The target is a bacterial DUF86 domain-containing protein.

Target sequence: MREKVKDKGRLEHILQACNDLLASKDKYTFDAVKDDPIIFYGFVKLAEIIGEASYMLTKEFRAKHTEIPWEQMIGLRHVLVHGYYTIKPKQLWNIIEKDIPVLMPQIKQLLDSEKFTEE

Starting antibody Fv, numbered sequentially along each chain: VH: EVQLVQSGAEVKKPGESLKISCKGSGYSFTSSLIGWVRQMPGKGLEWMGIILVAYDIIRYSPSFQGQVTISADKSITTAYLQWSSLKASDTAMYYCARIRFDGNGDAFDLWGQGTLVTVSS VL: DIVMTQTPLSSPVTLGQPASISCRSSQSLVDDDGNTQLSWLQQRPGQPPRLLIYEVSNRASGVPDRFSGSGAGTDFTLKISRVEAEDVGVYYCMQTQYADFTFGGGTKVEIK

This is the structural model for those sequences.
Amino acid sequence: MREKVKDKGRLEHILQACNDLLASKDKYTFDAVKDDPIIFYGFVKLAEIIGEASYMLTKEFRAKHTEIPWEQMIGLRHVLVHGYYTIKPKQLWNIIEKDIPVLMPQIKQLLDSEKFTEE
Amino acid sequence: EVQLVQSGAEVKKPGESLKISCKGSGYSFTSSLIGWVRQMPGKGLEWMGIILVAYDIIRYSPSFQGQVTISADKSITTAYLQWSSLKASDTAMYYCARIRFDGNGDAFDLWGQGTLVTVSS
Amino acid sequence: DIVMTQTPLSSPVTLGQPASISCRSSQSLVDDDGNTQLSWLQQRPGQPPRLLIYEVSNRASGVPDRFSGSGAGTDFTLKISRVEAEDVGVYYCMQTQYADFTFGGGTKVEIK
Repeated sequence: MREKVKDKGRLEHILQACNDLLASKDKYTFDAVKDDPIIFYGFVKLAEIIGEASYMLTKEFRAKHTEIPWEQMIGLRHVLVHGYYTIKPKQLWNIIEKDIPVLMPQIKQLLDSEKFTEE
Repeated sequence: EVQLVQSGAEVKKPGESLKISCKGSGYSFTSSLIGWVRQMPGKGLEWMGIILVAYDIIRYSPSFQGQVTISADKSITTAYLQWSSLKASDTAMYYCARIRFDGNGDAFDLWGQGTLVTVSS
Repeated sequence: DIVMTQTPLSSPVTLGQPASISCRSSQSLVDDDGNTQLSWLQQRPGQPPRLLIYEVSNRASGVPDRFSGSGAGTDFTLKISRVEAEDVGVYYCMQTQYADFTFGGGTKVEIK
């Protein structure tokens, strides 16, 4: 299916967003993120990209790799996209500190080891 | 067995506090949203709010904002709905339900059995 | 707020005959991925709600194939091809595209 051929590209998007989040976290202090809505929105958008790309992976692929918290990242995007959720900057910061450093090498390992359908 | 099990029925007086529970088992509780739904006697269903359990991110319906508190304890896979001061109009059946993002869309695919709360003087 | 309007309010049906329930949303329920966030729930007497149909037409696990969903845009239909005694209850449509999530008012299916 055409959706299956996109799994590699979706993983590449996740990896890039993880890299961008970690680089940005090293560049900005928490106070800068908390106090500047443009910087905060940038972090929000990067987290949304991860969740969207995770959602767009085939169910077969996600089911094959249950060690990765796909549903948690998809759920995070859901609450971030709906502007009615009042996510606190500290909540997002903590997710970036705790979860992204674990996720990034898992995604890199998948990209290095998996055989993907090619076009 | 995949299930949501709610705490038992409650009979309370106006002004009393109450915390009811919803325990998930048989699945990864932290990988889901838990929603709370009210059904007043003889009435339809009303969404009260949801919690993303992994990160304690909560959305309340505007109708219920400030009226209840939604929370969860990941260590015992339990979500809570709490009132600081009950009113007679809080008499209703309360359900918890789960959303999983694994291809069922944003649908509530698993429901607790319900907790009947009766508030009367 | 997304208003979900169900008709009829009550649908008495002879055992073995079809039933059809309509749901109309005040706005499109299509998400950014092109999926329509419309589901159908069944509530049997004295029981909690149960998911029947998600994303307009997909049956949830364990739901008999006599239940089918259809629709597009803002107009949706749940059909029961041959009503059985166990199908008595109230049926709700629900949208989850926009918070606040909203339900239809319910349609009572009963055997006459």

All structures and binding effects here are computed estimates that still need experimental confirmation.

The first variant is heavy-chain S28N+I58V, in CDR-H1 and CDR-H2, where neither original residue holds a steady target contact. With these mutations, the predicted verdict is improved binding. Asn28 still has no lasting contact and Val58 only grazes target Thr86, but heavy-chain Arg59 now hydrogen-bonds to the backbone of target Val79 and Val81. The benefit may be indirect, and neither mutation can claim it alone. This variant becomes the parent.

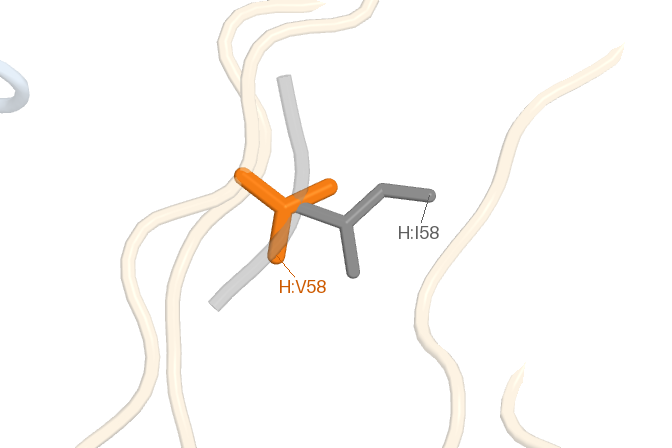
Heavy-chain I58V, with the old side chain gray and the new one orange; target residues, blue in other close-ups, are too distant to draw. In every panel, a dashed line is a polar contact in that particular model; the text counts only contacts that most of the models share.

Heavy-chain L52F changes a CDR-H2 leucine that rests against target Gln72, Gly75, Leu76 and Val79. Following L52F, predicted binding is reduced, so the parent stays. The ring keeps all but Gln72, the pose shifts, and heavy-chain Leu33 leaves target Gly75 while heavy-chain Arg59 loses its bond to Val79. The extra bulk may unsettle its neighbors on this helix.

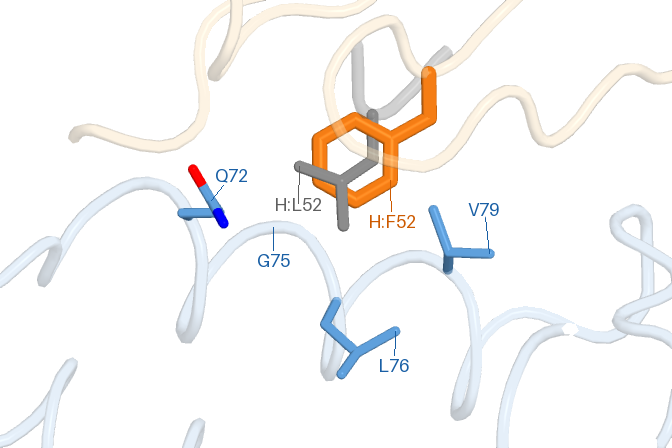
Heavy-chain L52F beside target Gln72, Gly75, Leu76 and Val79.

Heavy-chain L33W+L52F pairs that mutation with one at CDR-H1 Leu33, which touches only target Gly75. This yields a binder predicted to grip more firmly than the parent. In a shifted pose, Trp33 spans target Gly75, His78, Val79 and Tyr85, Phe52 meets Gln72 and Gly75, and heavy-chain Arg59 moves to the backbone of target Tyr84. Since L52F alone hurts, Trp33 makes the difference, probably because glycine leaves room on the helix for a broad indole. Both mutations carry forward.

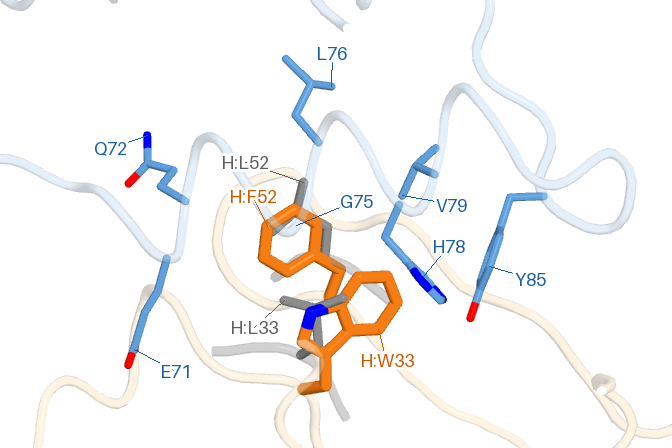
Heavy-chain L33W+L52F with target Gln72, Gly75, His78, Val79 and Tyr85.

Heavy-chain D102Y replaces a CDR-H3 aspartate that bonds through its backbone to target Arg62 and sits near the like-charged target Glu71. Predicted affinity declines sharply from the parent. Tyr102 lies against target Glu71 and Ile74, but the Arg62 bond is gone. That anchor may be worth more than relief from charge repulsion.

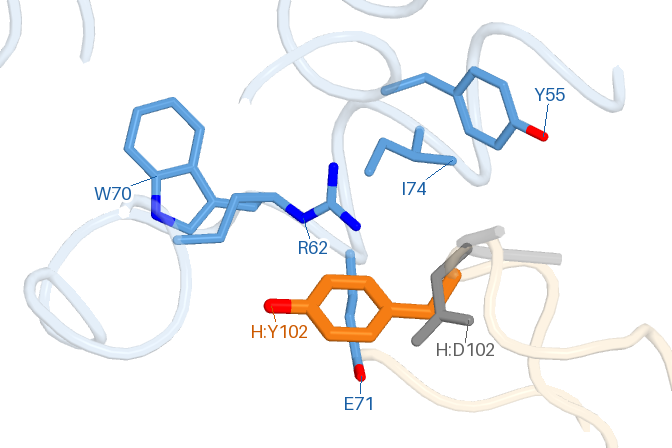
Heavy-chain D102Y near target Arg62, Glu71 and Ile74.

Heavy-chain I57T+F101K alters CDR-H2 Ile57, which contacts target Val79, and CDR-H3 Phe101, which contacts target His78. If both go in, the computed verdict is severe impairment. Each keeps its partner and Lys101 adds a backbone bond to His78, but hydrogen bonds from heavy-chain Tyr55 to target Asp99 and from heavy-chain Arg59 to target Tyr84 disappear. Polar replacements may pack less well here, though either could be responsible.

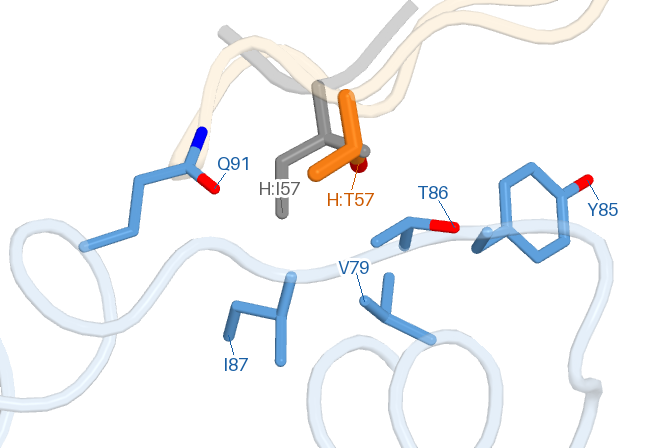
Heavy-chain I57T near target Val79, Tyr85 and Ile87.

Heavy-chain G103S adds a side chain to a CDR-H3 glycine whose backbone hydrogen-bonds to target Lys59. After this mutation, modelled binding is greatly reduced. Ser103 bonds to target Arg2 instead, and heavy-chain Asp102 lets go of target Arg62. Glycine may permit a loop shape that other residues struggle to adopt.

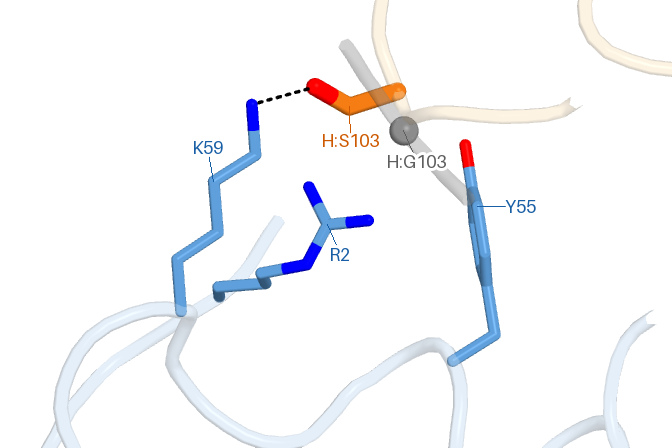
Heavy-chain G103S with target Arg2, Tyr55 and Lys59.

Heavy-chain F101Q+G103A changes both the ring on target His78 and the glycine bonded to target Lys59. The resulting binder is expected to hold far less firmly than the parent. Gln101 finds no stable partner, Ala103 leans on target Tyr55, and the loop's backbone bonds to Lys59 and Arg62 vanish. Either mutation could be displacing the loop.

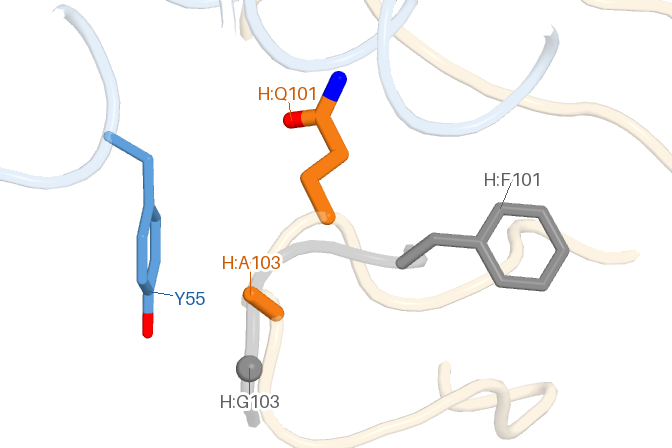
Heavy-chain F101Q+G103A near target Tyr55, with the old binder overlaid on the new pose.

In heavy-chain F52Y+G103E, the original phenylalanine touches target Gln72 and Gly75, and the glycine bonds to Lys59. Computed affinity falls far below the parent's. Tyr52 bonds to the Gln72 backbone and Glu103 forms salt bridges with target Arg2 and Lys59, yet CDR-H3 loses its original hydrogen bonds to Lys59 and Arg62. Complementary charge apparently cannot make up for that arrangement.

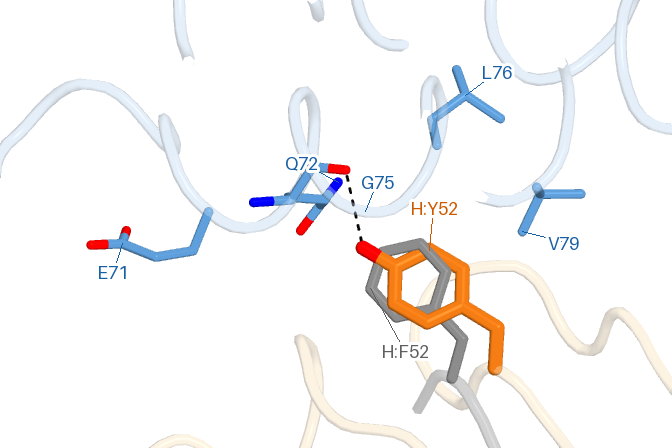
Heavy-chain F52Y beside target Gln72, Gly75 and Val79.

Heavy-chain F52Y+G103Y starts from the same contacts, with target Gln72, Gly75 and Lys59. With both tyrosines introduced, the prediction is a major impairment. The pose shifts, leaving Tyr52 on Gln72 and Tyr103 against Lys59, which loses its hydrogen bonds to heavy-chain positions 103 and 104. Aromatic packing seems a poor substitute, although Tyr52 may share the blame.

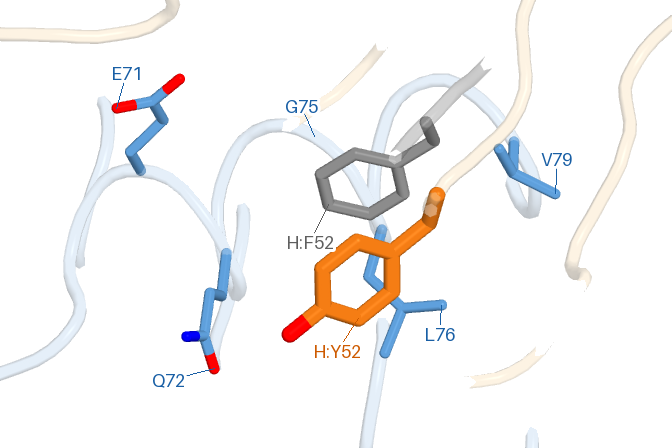
Heavy-chain F52Y with target Glu71, Gln72 and Gly75.

Heavy-chain R59K+F101V changes the CDR-H2 arginine that bonds to target Tyr84's backbone and lies along Tyr84 and Tyr85, plus the ring on His78. Following these mutations, predicted binding is much weaker. Lys59 in the heavy chain merely brushes those tyrosines, Val101 scarcely reaches target Ile74 and His78, and both CDR-H3 backbone bonds are lost. Each replacement gives up a flat group, which plausibly costs packing.

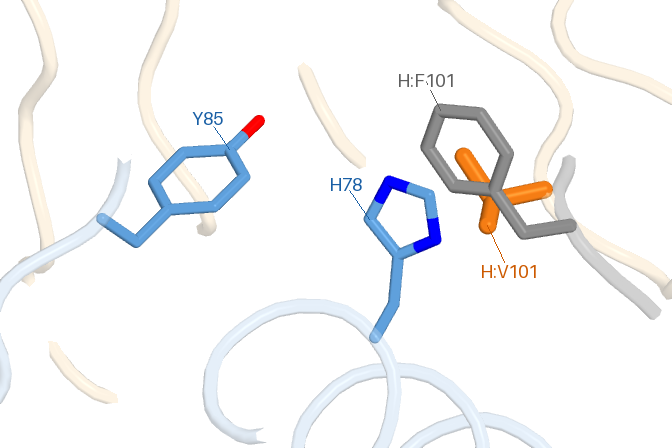
Heavy-chain F101V near target His78 and Tyr85.

Heavy-chain F101L changes only the phenylalanine against target His78. It yields a binder modelled to grip far less firmly than the parent. Leu101 still touches His78, but heavy-chain residues 102 to 104 lose their hydrogen bonds to target Arg62 and Lys59. This suggests that the ring positions the loop in a way hydrophobicity alone cannot.

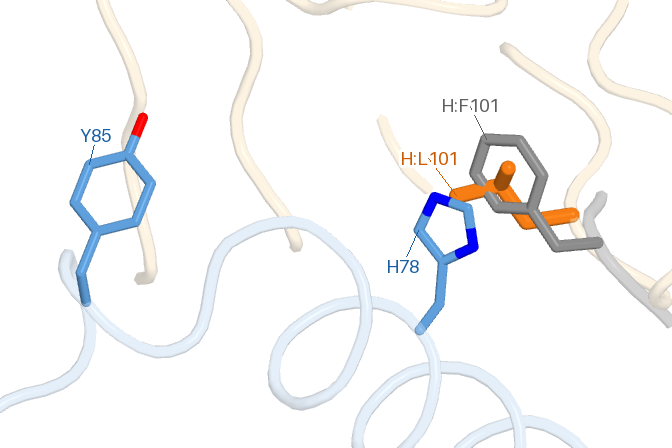
Heavy-chain F101L beside target His78 and Tyr85.

Heavy-chain S31G removes a CDR-H1 side chain that rests on target Glu71. Predicted affinity improves over the parent. Gly31 only skims target Glu71 and Gln72, while heavy-chain Asn28 gains a hydrogen bond to Glu71 and light-chain Tyr98 meets target Tyr84. Extra room or flexibility may let Asn28 reach its partner. This variant is the new parent.

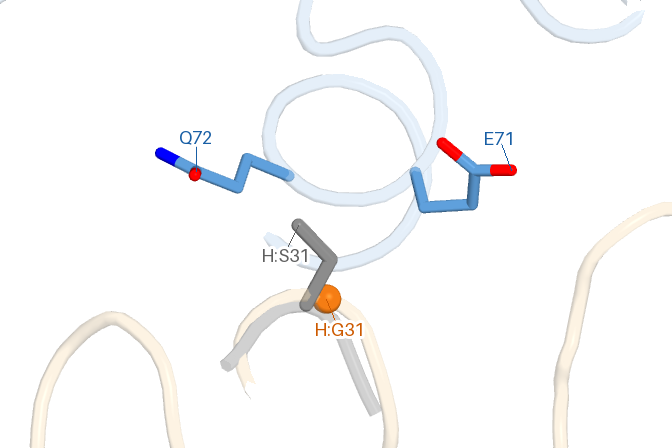
Heavy-chain S31G with target Glu71 and Gln72.

Heavy-chain G103P + light-chain Y98A changes the glycine bonded to target Lys59 and the CDR-L3 tyrosine on target Tyr84. If both are introduced, binding is predicted to suffer badly. Pro103 contacts target Arg2 and Tyr55, Ala98 has no steady partner, and the CDR-H3 bonds to Lys59 and Arg62 break. Proline's constrained backbone and the missing ring could both contribute.

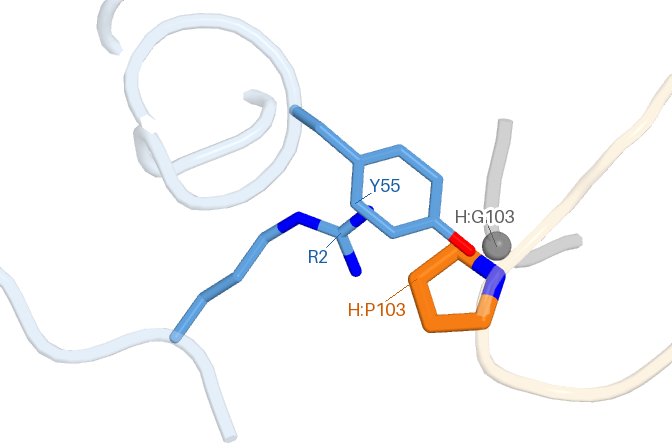
Heavy-chain G103P near target Arg2 and Tyr55, with the old binder overlaid on the new pose.

Heavy-chain G103S, now on the Gly31 parent, again replaces the glycine bonded to target Lys59. Following the mutation, computed binding drops steeply. Ser103 bonds to target Arg2 and touches Tyr55, while the backbone bonds to Lys59 and Arg62 disappear. The same loss in two backgrounds supports a need for glycine.

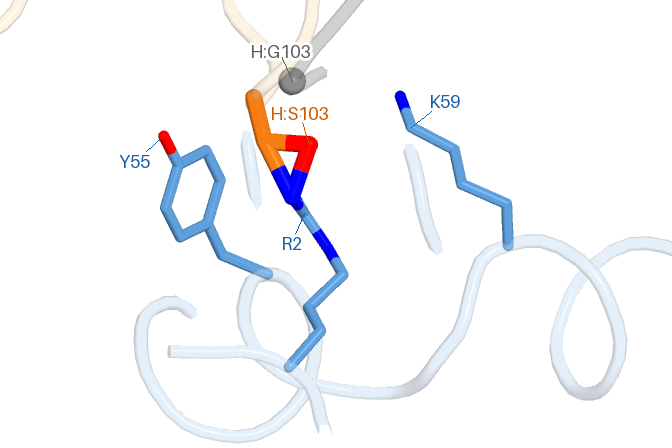
Heavy-chain G103S beside target Arg2, Tyr55 and Lys59.

Heavy-chain F52Y+N104S changes the ring on target Gln72 and Gly75, and a CDR-H3 asparagine that touches and hydrogen-bonds to target Lys59. This gives a binder expected to hold much less firmly than the parent. Tyr52 adds bonds to the target backbone at Glu71, Gln72 and Leu76, but Ser104 hardly reaches Lys59. Serine may be too short, though neither mutation is tested alone.

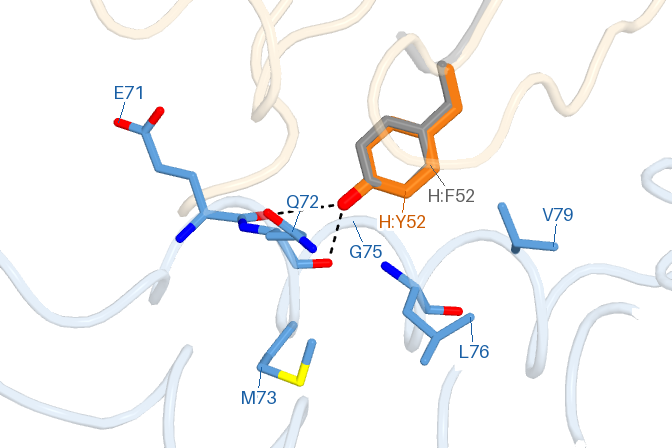
Heavy-chain F52Y with target Glu71, Gln72, Gly75 and Leu76.

The best design overall is heavy-chain S28N+S31G+L33W+L52F+I58V, predicted to bind far better than the start, with a confidently modelled interface.

Final sequence: VH: EVQLVQSGAEVKKPGESLKISCKGSGYNFTGSWIGWVRQMPGKGLEWMGIIFVAYDIVRYSPSFQGQVTISADKSITTAYLQWSSLKASDTAMYYCARIRFDGNGDAFDLWGQGTLVTVSS VL: DIVMTQTPLSSPVTLGQPASISCRSSQSLVDDDGNTQLSWLQQRPGQPPRLLIYEVSNRASGVPDRFSGSGAGTDFTLKISRVEAEDVGVYYCMQTQYADFTFGGGTKVEIK

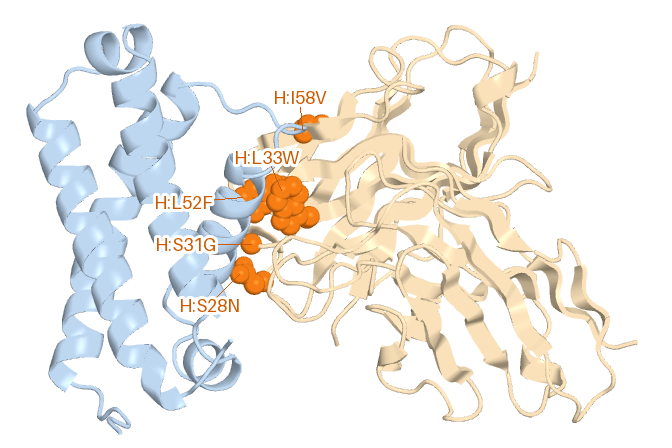
The final complex, with the target pale blue, the binder pale orange and side chains that differ from the start as orange spheres.

For this target, the predictions favor broad aromatic coverage of the helix from Gln72 to Val79, led by heavy-chain Trp33, with Phe52 favored only in its company. Around that patch, the preferred design sets heavy-chain Tyr55 against target Ile95 and Asp99, heavy-chain Ile57 on Val79, and heavy-chain Arg59 and light-chain Tyr98 on Tyr84. Near target Glu71, it pairs a minimal heavy-chain Gly31 with a hydrogen-bonding Asn28.

In heavy-chain CDR-H3, the predictions favor an aromatic Phe101 on target His78, followed by Asp102, Gly103 and Asn104 holding target Arg62 and Lys59. They argue against nonaromatic residues at 101, tyrosine at 102 and every side chain tried at 103. Tyr52 and Ser104 also appear only in variants predicted to bind much worse, but always alongside another mutation. Above all, avoid trading the loop's backbone hydrogen bonds for new side-chain contacts, since even added salt bridges fail to rescue predicted binding.